# Reshaping an antibody against a molybdopterin synthase subunit

The antibody in this design covers a patch of exposed strands, a short helix and neighboring loops on the molybdopterin synthase sulfur carrier subunit from Ogataea. That surface mixes hydrophobic side chains, charged groups and accessible backbone.

The target sequence: MVAVAIEYFGPAKTYTNGVAHERVELTEPATLNTLIQHVGRSYSSEFAQYIVSSCGVVVNEDYVETERIGIEFFGKNIALQSGDVVGIIPPVSSG

The starting antibody variable domains: VH: QVQLVQSGAEVKKPGASVKLSCKASGYDFEHSGFHWVRQAPGQSLEWLGWIVIRFGYIQYSQKFQDRVTITRDTSARTSYMELSSLRSGDTAVYFCARENEEDDSGRLEYWGKGTLVTVSS VL: DIQMTQSPDSLAVSLGERATINCKSSQSLSLLDESKNPFAWYQQKPGQPPKVLIYWASTRASGVPDRFSASGSGTDFTLTISSLQAADVAVYYCHQNYEDIYTFGQGTKVEIK

Folding the sequences together gives this model.
């Protein structure tokens, strides 16, 4: 099992019903895709698709730069390790 | 024990800019950042924006977004707020604040003492 | 940004009597889990920063006396002080943080009659 933290910001917190951060345990191999699948099961498939299609994703302090189709990250699969922190950063809606 | 130590009072002329600082001491917060809130004399509280320390996530008040820049120095545990194109209506006490991290409510539990900025000709 | 409008702007209440403050948001603040709606009440006394009284619309913060209670959902929220005491003279602000954008109401000044 790999234990990671995930943090949600802005509109993502509407999909999570106000949860801003949580701890997730993933079976190995743990990747961003397996994390997003877990989030989709915990909240909704719509949220999983929103994350992949619209949100910036940061692992620790590095933005993930890979191709995104449907609810998956393509190209290099980002492996996760215990203690990693994943940030879900919606696009800035503002004026 | 969390303490927020703010920079000293400032007197500025219209059209100038001001940059204020807020340093956190005490235990380290992992999930929250620095909020900036101002209050003109005898007036209501106005939220300016916030920045999250870890990810650099920033949100600004729609009213102030064109004039406010909020930054952080993670190693110094310090946030800065810069307000440009000052006018007399910007005379206020400027607070920094941080969330209570015991839950996800987002409530602003920890406040600095505030920095008075006076804008006069 | 979501606008928060309080009523009344000021309120004079005799010691031991009930004080009621209303707040209306320009759009619904309801989440699917209504126990976590992003709404709070703050108390501010002269020369001090604000203090959290209520969060999640109805949850009293630690150390807040039982005479403070709050309710509401959607767009309409209420703070009640069941028996006003001298220590309760302050300005009260409603507040929302829906989707990480924070706004305060204009404040309600509560005084002893």
């Amino acid at each position: 099992m790999v234990a990671v933290a995930i943090e949600y910001f802005g509109p993502a917190k509407t999909y999570t019903n106000g949860v801003a951060h949580e701890r997730v345990e993933l079976t190995e191999p743990a990747t961003l895709n397996t994390l997003i699948q877990h989030v989709g099961r915990s909240y909704s498939s719509e949220f999983a698709q929103y994350i992949v299609s619209s949100c910036g994703v940061v692992v620790n302090e590095d933005y993930v730069e890979t191709e995104r189709i449907g609810i998956e990250f393509f190209g290099k699969n980002i492996a996760l390790q215990s203690g990693d922190v994943v940030g879900i950063i919606p696009p800035v809606s503002s004026g | 024990q969390v303490q927020l130590v703010q920079s000293g009072a400032e007197v500025k002329k219209p059209g100038a800019s001001v940059k204020l600082s807020c340093k956190a001491s005490g235990y380290d917060f992992e999930h929250s950042g620095f909020h900036w809130v101002r209050q003109a004399p005898g007036q209501s509280l106005e939220w300016l924006g916030w920045i999250v320390i870890r990810f650099g996530y920033i949100q600004y008040s729609q009213k102030f977004q064109d004039r406010v820049t909020i930054t952080r120095d993670t190693s110094a545990r310090t946030s800065y707020m810069e307000l440009s194109s000052l006018r007399s209506g910007d005379t206020a006490v400027y607070f920094c604040a941080r969330e209570n991290e015991e839950d996800d409510s987002g409530r602003l539990e920890y406040w600095g003492k505030g920095t008075l900025v006076t804008v006069s000709s | 940004d979501i606008q928060m409008t309080q009523s009344p702007d000021s309120l004079a209440v005799s010691l031991g009597e009930r004080a009621t403050i209303n707040c209306k948001s320009s759009q619904s603040l309801s989440l699917l889990d209504e126990s976590k709606n992003p709404f709070a009440w703050y108390q501010q006394k002269p020369g001090q920063p604000p203090k959290v009284l209520i969060y999640w619309a109805s949850t009293r913060a630690s150390g807040v006396p039982d005479r403070f209670s709050a309710s509401g959902s959607g767009t309409d929220f209420t703070l009640t002080i069941s028996s006003l005491q001298a220590a309760d003279v302050a300005v009260y602000y409603c507040h929302q943080n829906y989707e990480d954008i924070y706004t305060f109401g204009q404040g309600t000044k509560v005084e002893i009659k």

All structures and binding outcomes here are computed by a model, with nothing measured. Residues are numbered sequentially along each chain, not by an antibody convention. Each mutant is built on the baseline, the best design so far, and compared with it.

## Heavy-chain F55->Y and light-chain D100->E

Would we expect heavy-chain F55->Y with light-chain D100->E to bind less well than the starting design? Yes, far weaker binding is predicted.

In the baseline, heavy-chain F55 lies against target E7, F9, V58, G87 and I89. Light-chain D100 hydrogen-bonds to the backbone of target G10 and forms a salt bridge with K13. The model cannot place the mutant reliably, so we cannot tell whether the added hydroxyl, the longer acid or both are responsible. Neither substitution is kept.

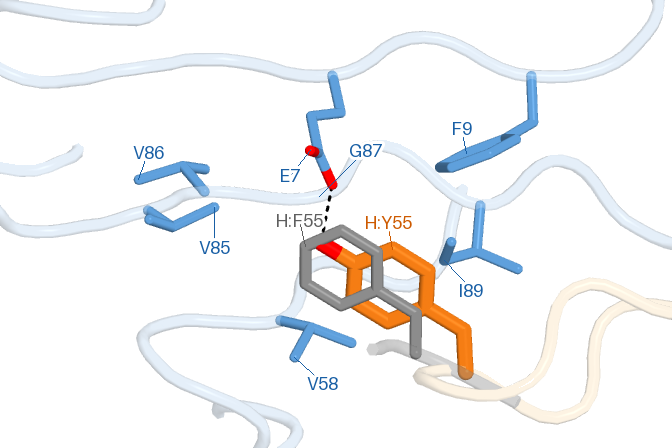
Heavy-chain F55->Y, with the old side chain in gray, the new one in orange and target residues, including E7, F9, V58 and I89, in blue. Each close-up shows one of several predicted models, with close polar atoms joined by dashes; some don't hold up in repeat predictions, and the text doesn't count them.

## Heavy-chain V52->F and E102->R

Does heavy-chain V52->F with E102->R strengthen, weaken or preserve binding? It strengthens binding, by the model's estimate.

Heavy-chain V52 touches only target F9, whereas the larger aromatic ring also reaches E7, which heavy-chain H31 stops leaning on. Heavy-chain position 102 has no lasting contact with either charge. Fuller coverage of the target strand is a plausible explanation, although the substitutions are not separated. Both enter the baseline.

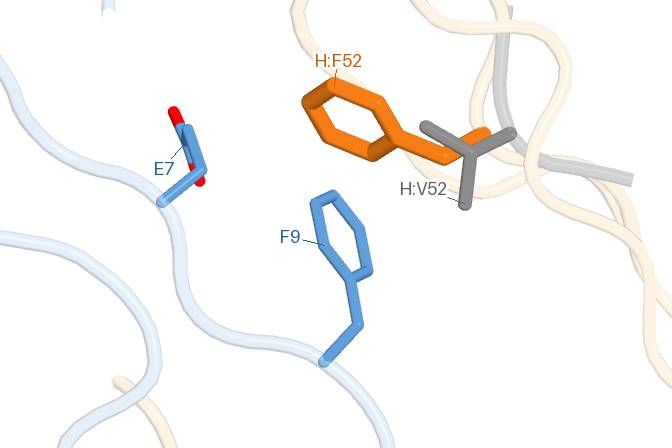
Heavy-chain V52->F beside target E7 and F9.

## Heavy-chain F52->G and F55->S

What happens to affinity when heavy-chain F52->G and F55->S are introduced? Predicted affinity falls sharply.

Glycine loses the contacts with target E7 and F9. Serine keeps F9 but gives up the rest of the patch, including target V58, V85 and I89. Removing both rings probably leaves too much hydrophobic surface uncovered. The baseline stays.

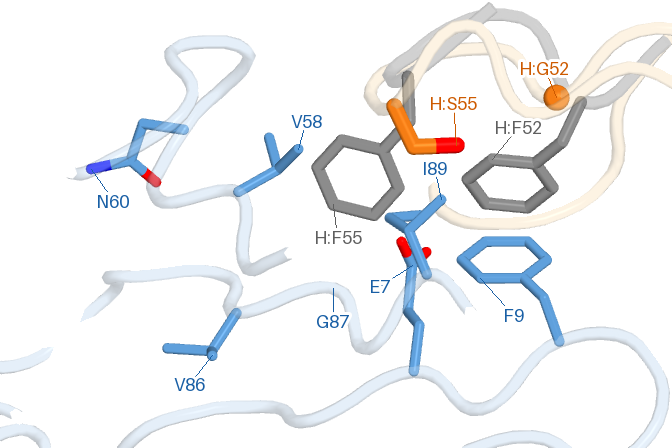
Heavy-chain F55->S and F52->G, with target residues including E7, F9, V58 and I89.

## Heavy-chain G56->A and D104->S

Does heavy-chain G56->A with D104->S give the target a stronger partner? Yes, the model predicts a stronger one.

Like the aspartate, heavy-chain S104 rests against target V19 and A20 and bonds to the A20 backbone, but it loses the hydrogen bond to H21. The heavy-chain E101 backbone now bonds to that histidine, and light-chain K36 engages target N17. Heavy-chain position 56 makes no steady contact, though alanine could stiffen its loop. The credit cannot be divided, and both substitutions carry forward.

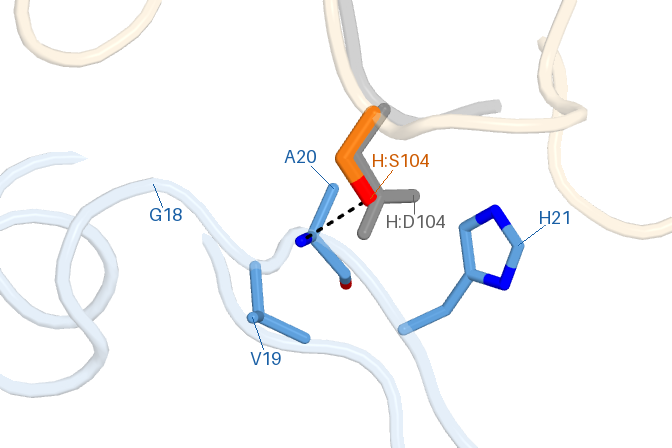
Heavy-chain D104->S next to target G18, V19, A20 and H21.

## Heavy-chain E30->L and F34->I

Should heavy-chain E30->L with F34->I bind less well than the baseline? No, better binding is anticipated.

Heavy-chain E30 only grazes target E7, and neither new residue holds a contact. The gains appear nearby, where heavy-chain R54 and F55 both meet target N60, the arginine through a hydrogen bond. Removing an acid near target E7 and E61 may help, as may a shift in the loops, but any such effect is indirect. Both substitutions are kept.

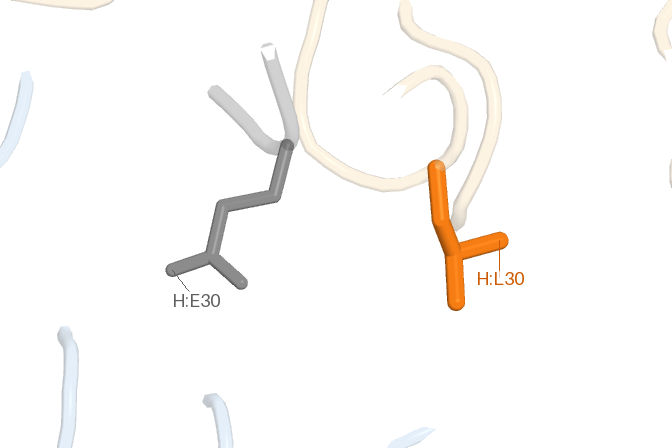
Heavy-chain E30->L, with the old binder laid onto the new pose and no target residue close enough to draw.

## Heavy-chain E101->Y and light-chain L32->T

Is binding strengthened, weakened or preserved by heavy-chain E101->Y with light-chain L32->T? It is preserved, according to the prediction.

The tyrosine retains the backbone bond to target H21, settles against E7 and H21, and hydrogen-bonds to E7. The threonine keeps the leucine's contacts with target N17 and adds a bond to the T14 backbone. These extra contacts bring no clear gain, perhaps because new polar bonds merely replace bonds to water. The baseline is unchanged.

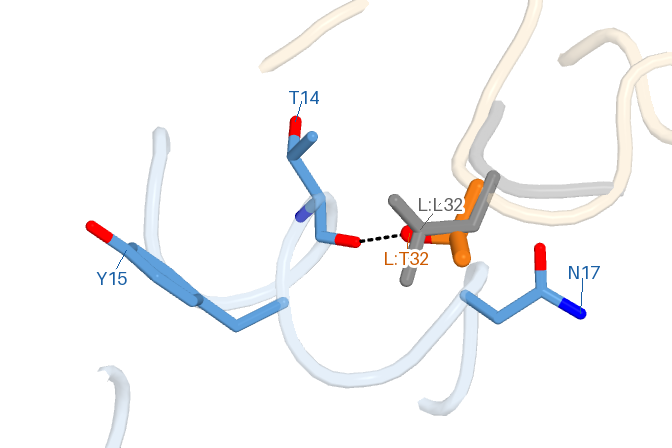
Light-chain L32->T near target T14, Y15 and N17.

## Heavy-chain S104->D and light-chain S58->T

How does affinity respond to heavy-chain S104->D with light-chain S58->T? Computed affinity holds steady.

Restoring the aspartate restores its hydrogen bond to target H21 and keeps the V19 and A20 contacts. Light-chain position 58 stays out of the interface. Either small polar residue seems acceptable at heavy-chain 104, which hints that the earlier gain owed something to heavy-chain G56->A. Neither substitution is adopted.

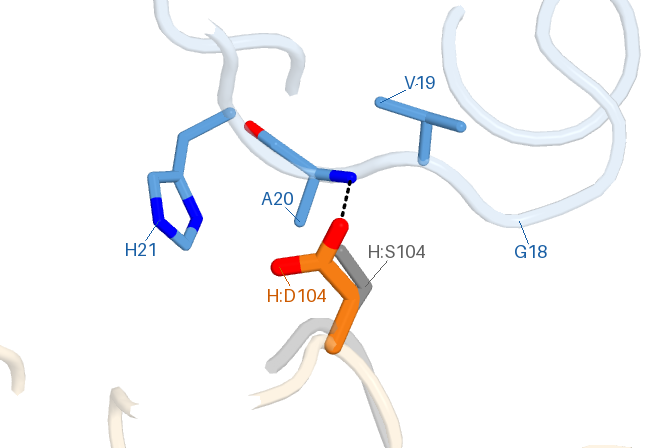
Heavy-chain S104->D alongside target G18, V19, A20 and H21.

## Heavy-chain F55->E and E101->R

Do heavy-chain F55->E and E101->R make a stronger partner than the baseline? No, a weaker one is predicted.

The glutamate still touches target F9, V58 and G87, but loses N60, V85 and V86 and brings a negative charge close to E7. The arginine trades the bond to target H21 for one to the Y8 backbone and contacts with F9 and A20, while approaching the positive K13. Each new side chain thus sits near a like charge, and either could be costly. Both are dropped.

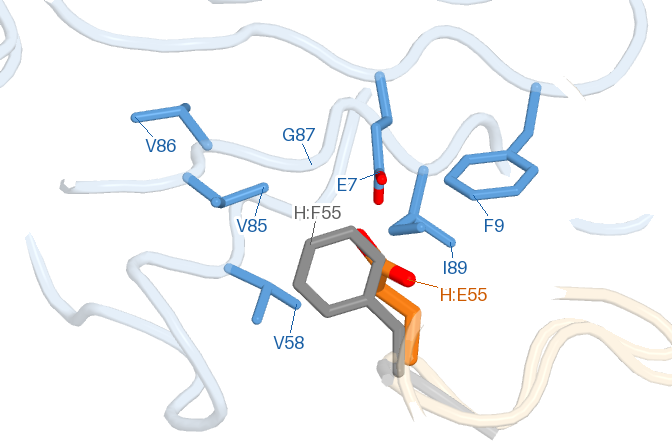
Heavy-chain F55->E among target residues including E7, F9, V58 and V85.

## Heavy-chain R54->I and S104->I

Would we anticipate weaker binding from heavy-chain R54->I with S104->I? Yes, the model expects it to weaken.

In the baseline, heavy-chain R54 hydrogen-bonds to target N60 and forms a salt bridge with E61. Isoleucine touches both but can make neither bond. At heavy-chain 104, isoleucine loses target V19 and A20 and merely brushes G18. Both sites appear to prefer polar side chains, though their effects are not separated. The baseline stands.

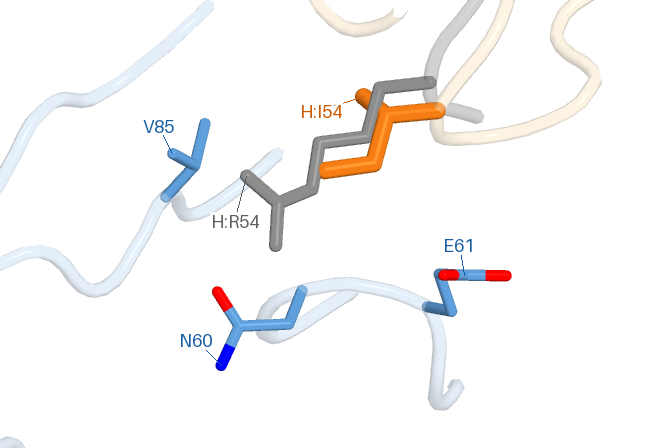
Heavy-chain R54->I facing target N60, E61 and V85.

## Light-chain L32->S and D100->G

What is the best estimate for light-chain L32->S with D100->G: stronger, weaker or unchanged binding? Much weaker, by this estimate.

Glycine gives up the bond to the target G10 backbone and the salt bridge with K13. Serine hydrogen-bonds to target N17 but no longer nestles against it, and light-chain D33 and K36 lose their bonds to that residue. The light chain seems to loosen at two sites together, so neither substitution takes sole blame. Both are discarded.

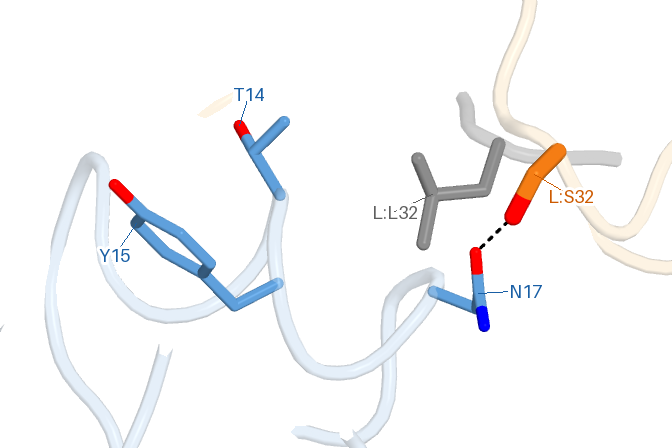
Light-chain L32->S beside target T14, Y15 and N17.

## Heavy-chain F55->G and light-chain E99->Y

What do heavy-chain F55->G and light-chain E99->Y do to affinity? Modelled affinity drops steeply.

Without its ring, heavy-chain position 55 only skims target V58 and Y63. The light-chain tyrosine lies against target P11 and T14, but lacks the glutamate's G10 contact and hydrogen bond to T14. Emptying the hydrophobic patch is a likely cause, and the lost bond may add to it. The baseline remains.

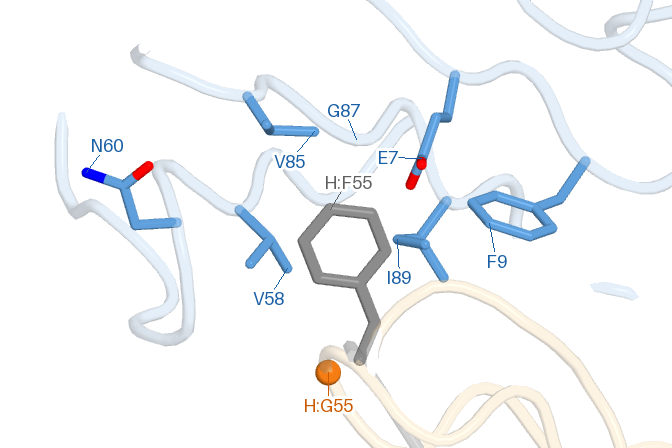
Heavy-chain F55->G with target residues including E7, F9, V58 and I89.

## Heavy-chain W50->F and D103->S

Does the target gain a stronger partner from heavy-chain W50->F with D103->S? No, the prediction is for an equivalent one.

The smaller ring loses the tryptophan's contact with target F9, and heavy-chain position 103 has no steady contact either way. Heavy-chain F52, F55 and Y57 still surround target F9, which may make the tryptophan's share dispensable. Nothing carries forward.

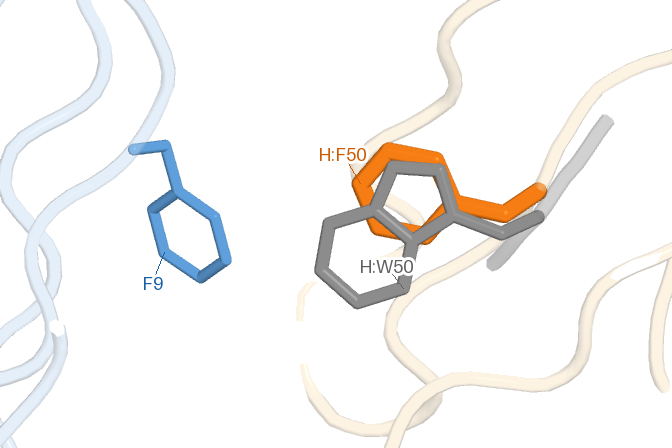
Heavy-chain W50->F near target F9.

## Heavy-chain E101->D and R102->E

Is heavy-chain E101->D with R102->E expected to bind less well than the baseline? No, comparable binding is expected.

The aspartate keeps the backbone bond to target H21, an interaction that needs no particular side chain, and also rests against the histidine. Heavy-chain position 102 hardly reaches H21 with either charge. Tolerance of this reversal suggests that heavy-chain V52->F mattered more than E102->R in their shared gain. The baseline is retained.

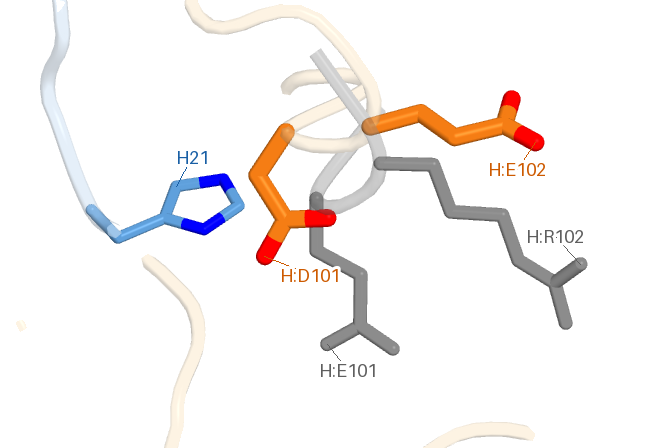
Heavy-chain E101->D and R102->E next to target H21.

## Light-chain E99->D and D100->E

Does swapping two acids, light-chain E99->D and D100->E, strengthen, weaken or preserve binding? It weakens binding, in the model.

Shortening light-chain 99 removes its contacts with target G10, P11 and T14. The longer acid at 100 keeps the G10 bond and K13 salt bridge and also touches target F9. Overall charge is unchanged, so reach probably matters here, most visibly at 99. The swap is not kept.

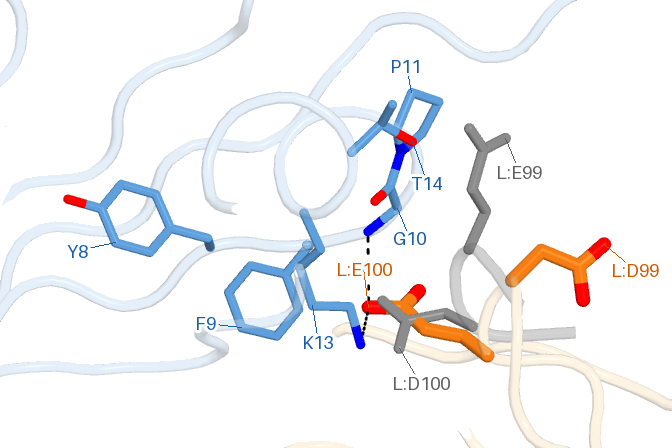
Light-chain D100->E and E99->D with target residues including G10, P11, K13 and T14.

## Heavy-chain F52->P and light-chain D100->E

Where does affinity go with heavy-chain F52->P and light-chain D100->E? It is predicted to fall a long way.

Proline touches target F9 but not E7. Heavy-chain R54 leaves target N60 and forms a salt bridge with E7, suggesting a rearranged loop. The light-chain glutamate again holds its bonds to target G10 and K13. The contacts point toward the proline, but every mutant carrying light-chain D100->E has fared worse, so it may contribute. The baseline stays.

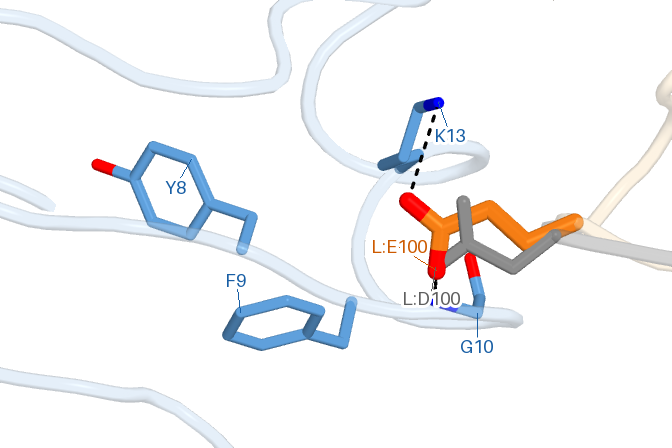
Light-chain D100->E beside target Y8, F9, G10 and K13.

## Heavy-chain R102->V and light-chain Y98->F

Would heavy-chain R102->V with light-chain Y98->F be a stronger partner for the target? No, it is computed to be about equal.

Before and after, heavy-chain 102 only brushes target H21, and light-chain 98 only brushes T14. The lost charge and hydroxyl apparently do little at these fringe positions. Neither substitution is taken up.

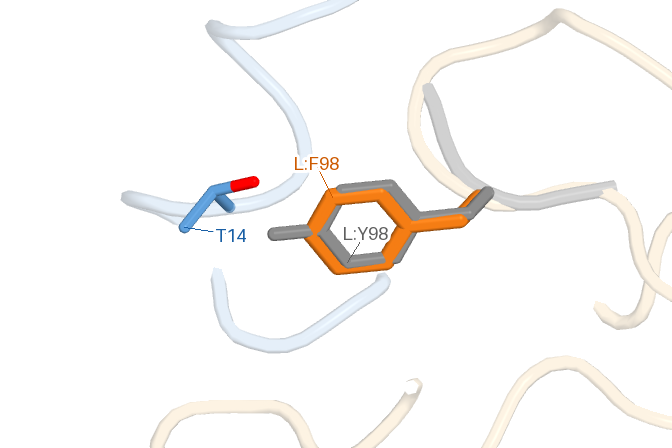
Light-chain Y98->F near target T14.

## Heavy-chain F52->L and light-chain Y98->F

Should we expect heavy-chain F52->L with light-chain Y98->F to bind less well? Yes, much weaker binding is anticipated.

Leucine keeps target F9 but loses E7, while heavy-chain R54 lets go of target N60 and heavy-chain H31 of V85. Light-chain 98 remains marginal. Because light-chain Y98->F was tolerated in the previous mutant, the leucine is the likelier cause: hydrophobicity alone does not seem to replace the flat ring. Both substitutions are dropped.

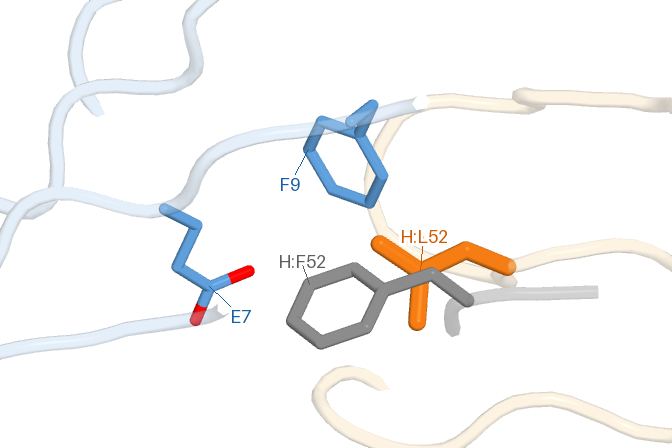
Heavy-chain F52->L against target E7 and F9.

## What this target wants

The best design carries heavy-chain E30->L, F34->I, V52->F, G56->A, E102->R and D104->S. It is predicted to bind far better than the start, with a confidently modelled interface.

Its sequences: VH: QVQLVQSGAEVKKPGASVKLSCKASGYDFLHSGIHWVRQAPGQSLEWLGWIFIRFAYIQYSQKFQDRVTITRDTSARTSYMELSSLRSGDTAVYFCARENERDSSGRLEYWGKGTLVTVSS VL: DIQMTQSPDSLAVSLGERATINCKSSQSLSLLDESKNPFAWYQQKPGQPPKVLIYWASTRASGVPDRFSASGSGTDFTLTISSLQAADVAVYYCHQNYEDIYTFGQGTKVEIK

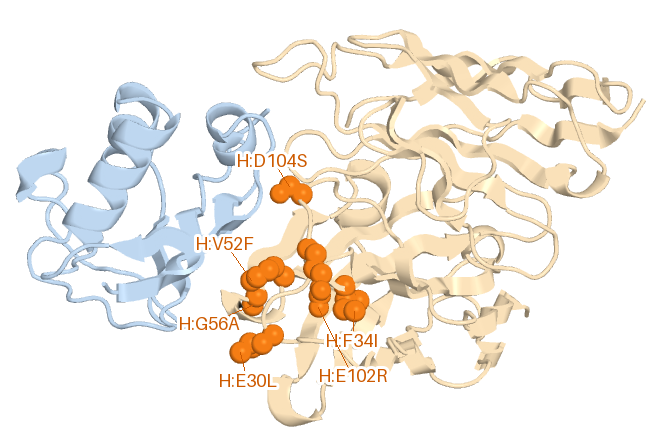
The final complex, with the target in pale blue, the binder in pale orange and side chains that differ from the start as orange spheres.

The predictions favor phenylalanines at heavy-chain 52 and 55, covering target E7 and F9 and, from 55, the patch around V58 and V85. Beside them, they favor heavy-chain R54 for target N60 and E61. A small polar residue, serine or aspartate, suits heavy-chain 104 against the target A20 backbone.

On the light chain, they favor acids of particular lengths: E99 to reach target T14, and D100 for G10 and K13. Leucine or threonine at light-chain 32 maintains the fit around target N17. Fringe positions such as heavy-chain 102 and 103 and light-chain 98 appear tolerant.

Since substitutions came in pairs, these preferences are inferences. The predictions argue against shrinking either phenylalanine, placing like charges near target E7 or K13, and replacing the bonding side chains at heavy-chain 54 and 104 or light-chain 99 and 100 with ones that cannot make the same bonds.